Student: A phenylalanine near the N-terminus stands out at the site on this target, a thioredoxin-like protein from Lipomycetaceae.

The target sequence is: MFSAFNSARSVVTLFHSPTSSASRQALQLLKKHIEGSKQKYFDLDVTEGPPTKDQLKTILNYTGEQKVSTIVPGAASLSEAALILENGGANKLLHPIVVDWVNGKAVLGDDVNGLKTLVQNLEK

The starting minibinder, 82 residues long, is: LDEQIDKLQRLVMAADVLLPPAEGIPSPEIGEQMEGLVSDLEEAHAELAAMATTAEQKRKLREIRRLLRENRRMLRAHQAMN

Computed backbone of the complex, before any changes:
């Protein structure tokens, strides 16, 4: 069995907007769980930039393709969403978005309960 | 097999996030850990690719290979700056 499959800690990305109170609350929650733990349960990546096209495709695989217009308002497809983000930058993205790449989970917007559930799953 | 392919994709995406452009690796020890991670994922990909039988499995593994090449390129860019 491949060791990478058995030992990987989760990697969580927050797509952050400093001007969004929901995004600031998400950041505080994530930092609280990192700083309050004697052992770090996950690596946290905080970015204010937009997801790459590969990241966006992966997020849609986690949430379902129907969420594309929620994640990037005005988009009807992955290709259209990627173009909108390329032209307009992170301002065109829903914030916050929290992605657990290893467990294949994404939390969109101000879903505080979803975020708490995601973080609780990391402690396992 | 399909579950293992999906898990590999998730690990490759996680590795992509951890491999910042050249500025983010602060020590030779962390660089060695990153090289080990990428190498382990490349090995896992080769083993799963040898077992794939369906067109969908093969398509997923081709996409994973593309992502792994990006991971390797970013790691080499860091090495080149040092």

How do they meet?

Tutor: That phenylalanine is target F5. The binder's first helix lies across it and target V11, W101 and V102. Its second helix meets the target's N-terminal end, and its third faces target D54. Every structure and binding effect here is computed, and none is measured. Each design is compared with the best so far, the parent.

Student: Gain, loss or no change from M13→V in the binder?

Tutor: A large predicted loss. M13, in the first helix, rests against target Q55, T58 and W101, whereas the valine design has no reliable bound arrangement. A short, branched side chain probably cannot span that surface as methionine does.

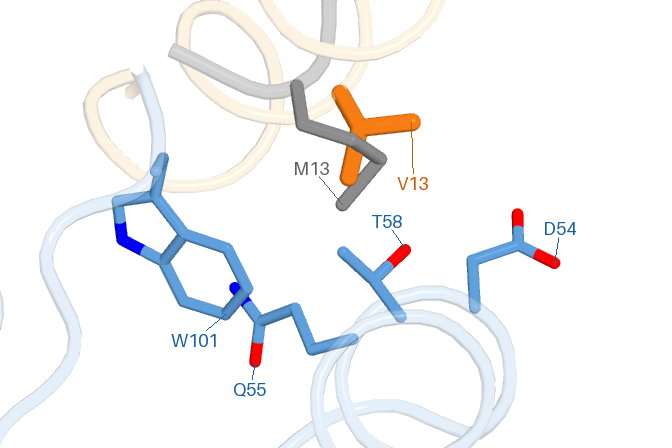
Binder M13→V, with the old side chain gray, the new one orange, and target D54, Q55, T58 and W101 blue. These views use one predicted model apiece and draw its polar contacts as dashes; the text follows the consensus of the predictions, so the two can differ.

Student: Would you expect L11→V with A14→M to help the binder engage the target?

Tutor: No, they should hinder it severely. In the first helix, L11 touches target F5 and V102, and A14 touches target V11. With both changed, the binder's placement becomes uncertain. Lost reach at 11 or crowding at 14 could be responsible.

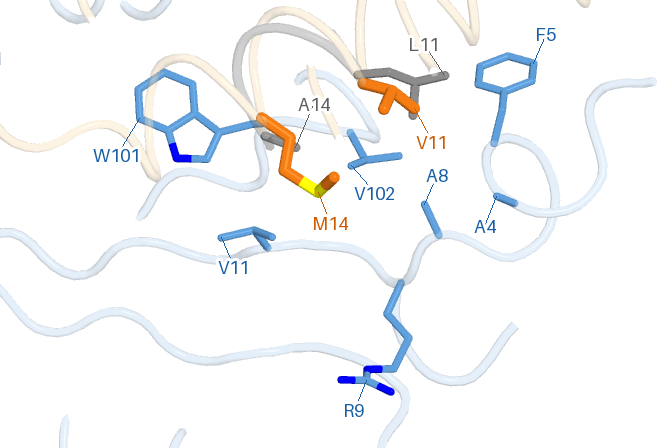
Binder L11→V and A14→M near target F5, V11, W101 and V102.

Student: Is L67→R expected to enhance or reduce affinity?

Tutor: It is expected to do neither, so the parent stays. This third-helix leucine leans on target D54, and arginine forms a salt bridge there instead. The cost of pulling charges away from water may offset their attraction.

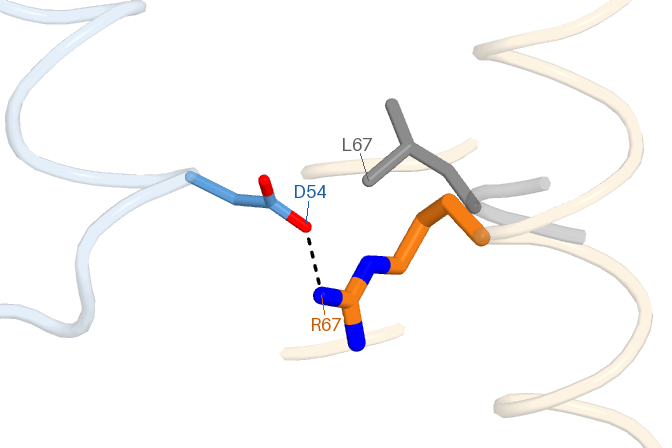
Binder L67→R beside target D54.

Student: Does K7→E with E47→Q favour or disfavour binding?

Tutor: The pair strongly disfavours predicted binding. Binder K7 lies against target F5 and hydrogen-bonds to its backbone, while E47, in the second helix, touches target F2. No dependable complex emerges for this design, and neither substitution can be blamed separately.

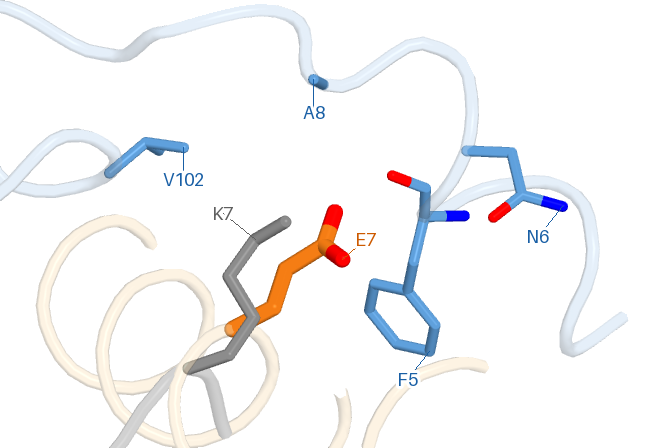
Binder K7→E near target F5, N6, A8 and V102.

Student: Would R10→W with A14→L be worth keeping?

Tutor: No, predicted binding declines sharply. Binder R10 touches target V102 and hydrogen-bonds to its backbone, and binder A14 sits against target V11. The new design cannot be placed with confidence. Tryptophan may fail to reproduce that bond, or leucine may overfill alanine's space.

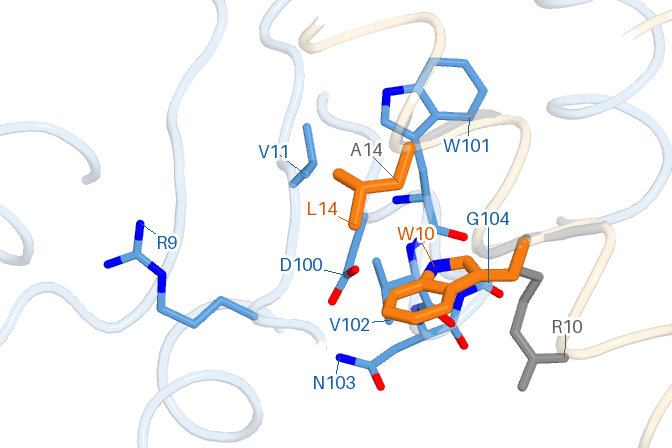
Binder R10→W and A14→L, laid onto the parent's pose, near target V11, W101, V102 and N103.

Student: Any binding penalty from A14→D with L18→K?

Tutor: Yes, a heavy predicted penalty, with no trustworthy bound structure. Both original residues contact target V11, and binder L18 also reaches target D43. Lysine could in principle pair with that aspartate, but two charges around a nonpolar valine are probably costly.

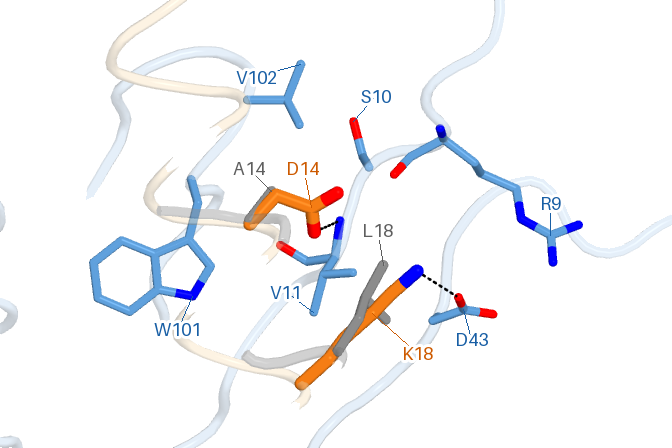
Binder A14→D and L18→K near target V11, D43 and W101.

Student: Is A14→V alone a gain, a loss or no change?

Tutor: A computed loss. Valine keeps alanine's contact with target V11 and adds target W101. Binder D16 gains a hydrogen bond to target Q55 and binder D40 meets target A4, but binder L18 leaves target D43. Even modest bulk at 14 seems to shift the fit, despite the added contacts.

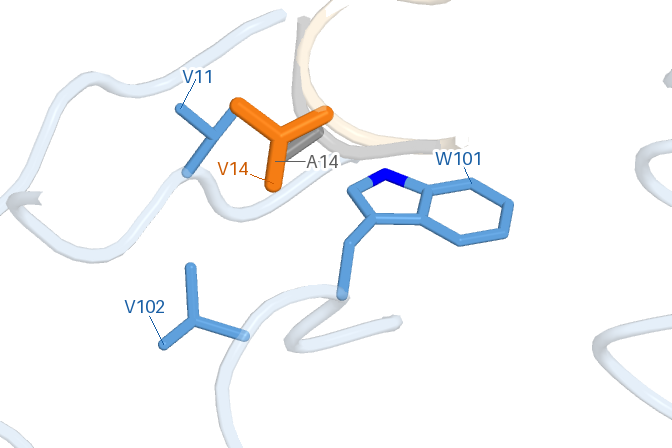
Binder A14→V beside target V11, W101 and V102.

Student: Should Q9→H with P21→K help engagement?

Tutor: Yes, it should help, and this design becomes the parent. Binder position 9 trades a hydrogen bond to target T58 for packing against it. At the far end of the first helix, P21 has no lasting contact, whereas lysine hydrogen-bonds to the backbone of target L44. That added reach may explain the gain, though histidine could contribute.

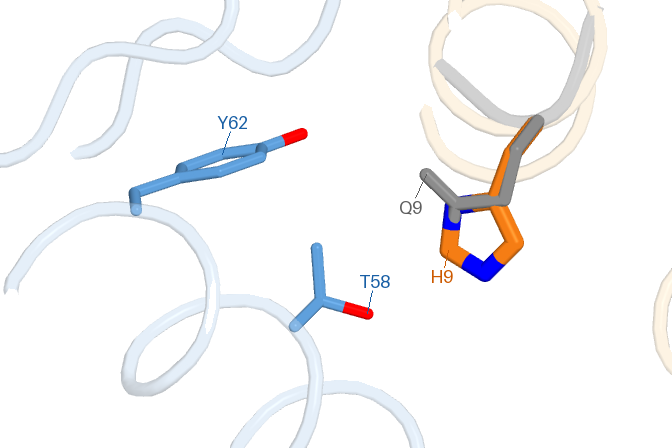
Binder Q9→H beside target T58 and Y62.

Student: Is L41→F likely to be affinity-enhancing or affinity-reducing?

Tutor: It is expected to be reducing. L41, in the second helix, only grazes target A4, and phenylalanine presses against it. Meanwhile binder K21 exchanges its bond to the backbone of target L44 for a salt bridge with target D45. The larger ring may nudge the binder out of position.

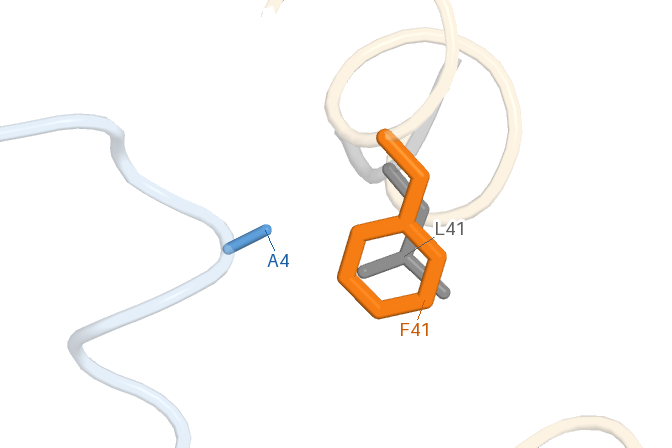
Binder L41→F beside target A4.

Student: Tell me whether R10→P with D40→I favours binding.

Tutor: It is predicted to disfavour binding greatly, leaving no convincing complex. In the parent, R10 hydrogen-bonds to the backbone of target V102 and touches target N103, while D40 hydrogen-bonds to target S3 and touches target A4. Neither new side chain can make those bonds, and proline probably disrupts the first helix too.

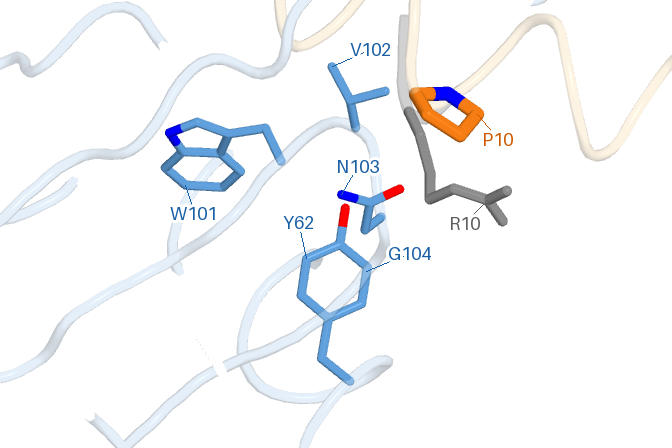
Binder R10→P near target Y62, W101, V102 and N103.

Student: If Q4→F and E47→M were adopted, would they be worth keeping?

Tutor: Yes, modelled binding improves, and this is the new parent. Binder position 4, early in the first helix, still contacts target F5, and position 47 still contacts target F2. Nonpolar side chains plausibly suit those rings, but the two effects cannot be separated here. Binder R59 also no longer sits near the like charge of target K57.

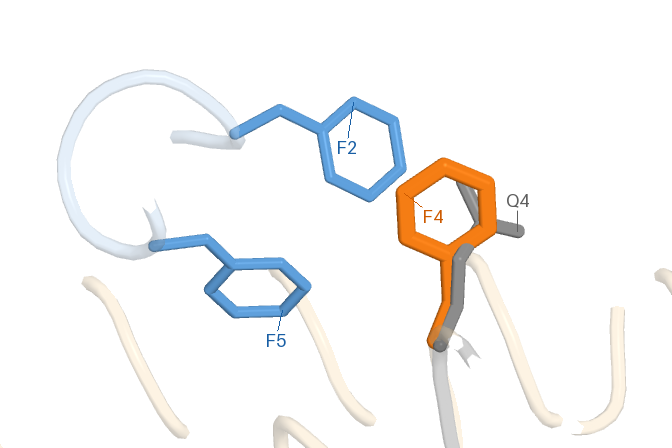
Binder Q4→F beside target F2 and F5.

Student: Is there a binding penalty from M47→E with E70→R?

Tutor: Yes, a penalty is predicted. In the third helix, R70 replaces a repulsion from target D54 with a salt bridge, yet binder E63 now lies near that same aspartate. Binder position 47 loses target F2, and binder K21 switches from the backbone of target L44 to a salt bridge with target D45. These shifts may together outweigh the attraction at 70.

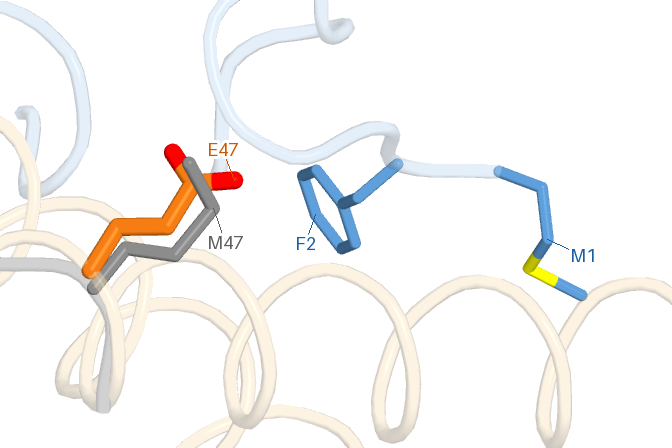
Binder M47→E near target M1 and F2.

Student: Gain, loss or no change from F4→D with V38→I?

Tutor: A predicted loss. Binder F4 rests on target F5, which aspartate only brushes. Position 38, in the second helix, has no persistent target contact either way. Reduced cover over the ring is a likely cause, although an indirect effect of isoleucine remains possible.

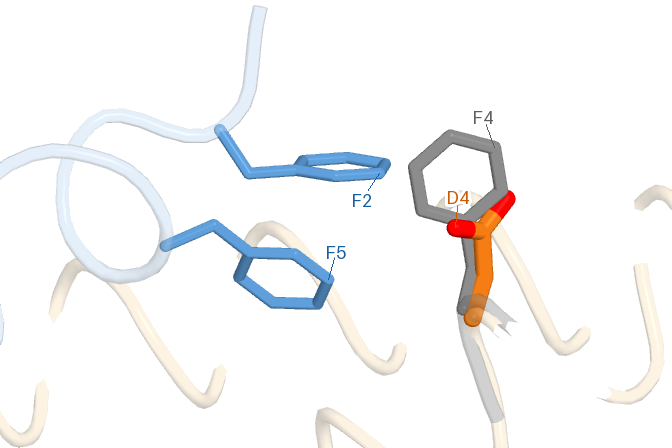
Binder F4→D near target F2 and F5.

Student: Would you expect P20→R to help the binder engage?

Tutor: Yes, it should help, and it is carried forward in the parent. P20, late in the first helix, makes no steady contact, and arginine only skims target T52. So faint a contact hardly explains the gain; removing proline may let the helix end settle better.

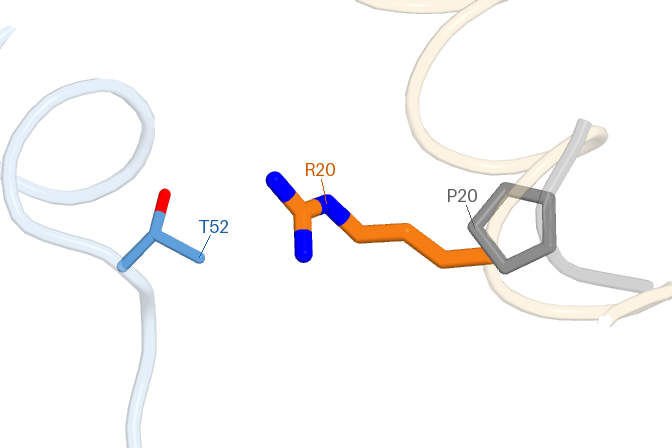
Binder P20→R near target T52.

Student: Should F4→L raise or lower affinity?

Tutor: Neither is expected, so the parent keeps F4. Leucine lies against target F5 just as phenylalanine does, which suggests that this contact does not require a second aromatic ring.

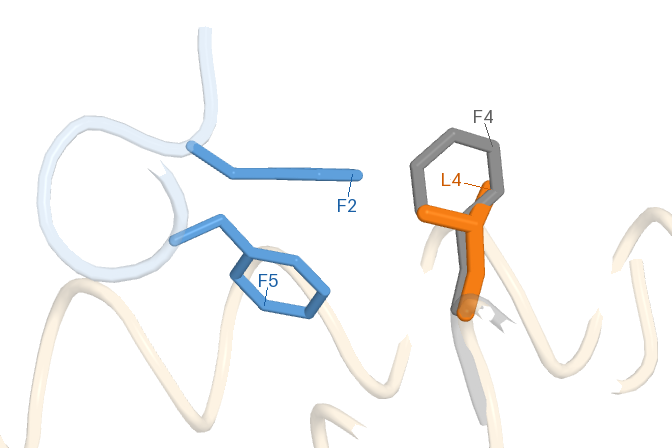
Binder F4→L beside target F2 and F5.

Student: Does M47→E on its own favour or disfavour binding?

Tutor: It does neither in the predictions, and M47 stays. In this parent, methionine touches target M1, while glutamate touches both target M1 and F2. Methionine therefore looks dispensable. That casts some suspicion on E70→R in the earlier pair, although the parent differs.

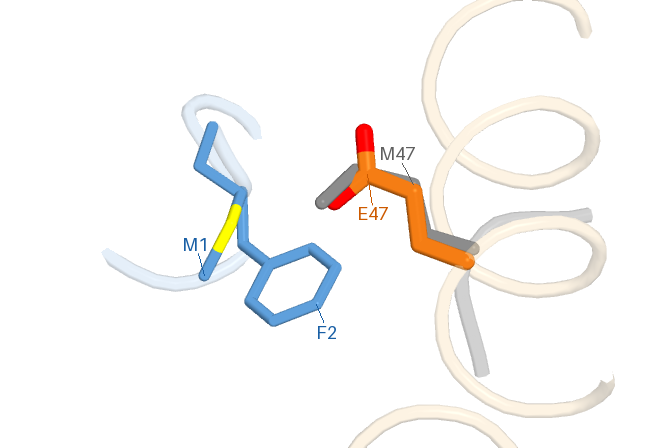
Binder M47→E beside target M1 and F2.

Student: Would L11→F with L37→M be worth adopting?

Tutor: Not especially; computed binding barely changes, and the parent stands. Phenylalanine keeps leucine's contacts with target F5 and V102. In the second helix, position 37 loses its faint touch on target A4, binder D40 and L41 settle against that alanine, and binder A44 leaves target F5. These exchanges may roughly cancel.

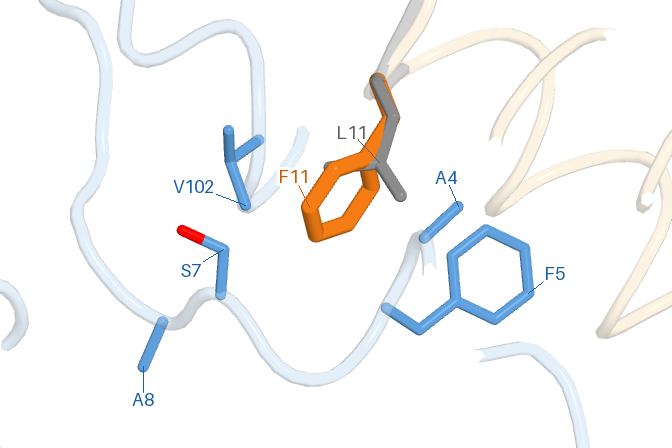
Binder L11→F near target A4, F5, A8 and V102.

Student: Any penalty from F4→E with E29→A?

Tutor: None is predicted, and no bonus either, so neither is kept. Glutamate still lies against target F5, position 29 in the second helix has no regular contact before or after, and binder M47 loses target M1. Glutamate is longer than aspartate, so reach may matter more than charge at binder position 4.

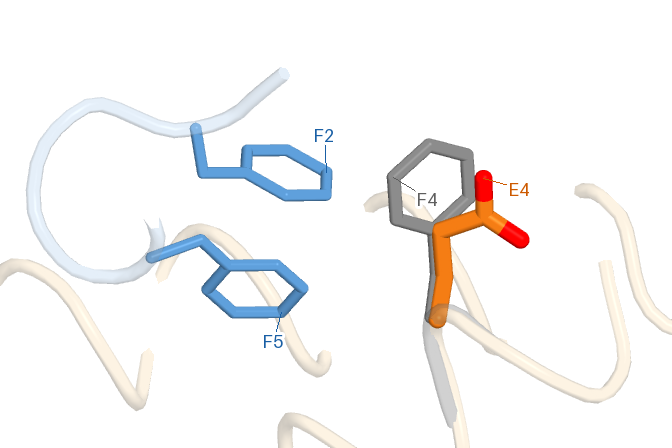
Binder F4→E beside target F2 and F5.

Student: Which design is best overall?

Tutor: The one carrying Q4→F, Q9→H, P20→R, P21→K and E47→M. Its predicted binding is far better than the starting design's, and its interface is modelled with confidence.

Its sequence is: LDEFIDKLHRLVMAADVLLRKAEGIPSPEIGEQMEGLVSDLEEAHAMLAAMATTAEQKRKLREIRRLLRENRRMLRAHQAMN

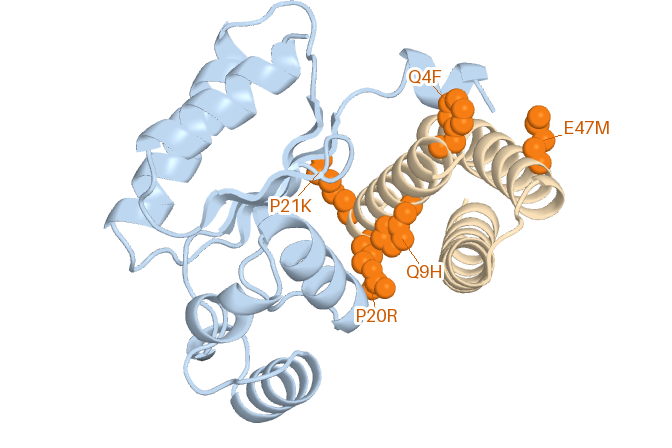
The whole final complex, with the target pale blue, the binder pale orange and the side chains that differ from the start as orange spheres.

Student: What does this target want from a binder?

Tutor: The predictions favour an interface carried by the first helix. Binder positions 4, 7, 8 and 11 surround target F5. Phenylalanine, leucine and apparently glutamate serve at 4, and leucine or phenylalanine at 11. Long, flexible binder M13 reaches target Q55, T58 and W101, while small A14 and nonpolar V17 and L18 on the binder cover target V11. Long hydrogen-bond donors, binder R10 and K21, reach the target backbone at V102 and L44. Binder H9 rests on target T58, and arginine is preferred to proline at binder position 20.

The other helices seem to play a supporting part: binder position 47 accepts methionine or glutamate, and binder R66 pairs with target D54, though designs adding another salt bridge there show no predicted gain.

In the binder, the predictions argue against valine at 13, anything bulkier than alanine at 14 and phenylalanine at 41. More tentatively, since the evidence comes from paired substitutions, they discourage replacing K7 or R10, shortening L11, or placing aspartate at 4 or a charge at 18.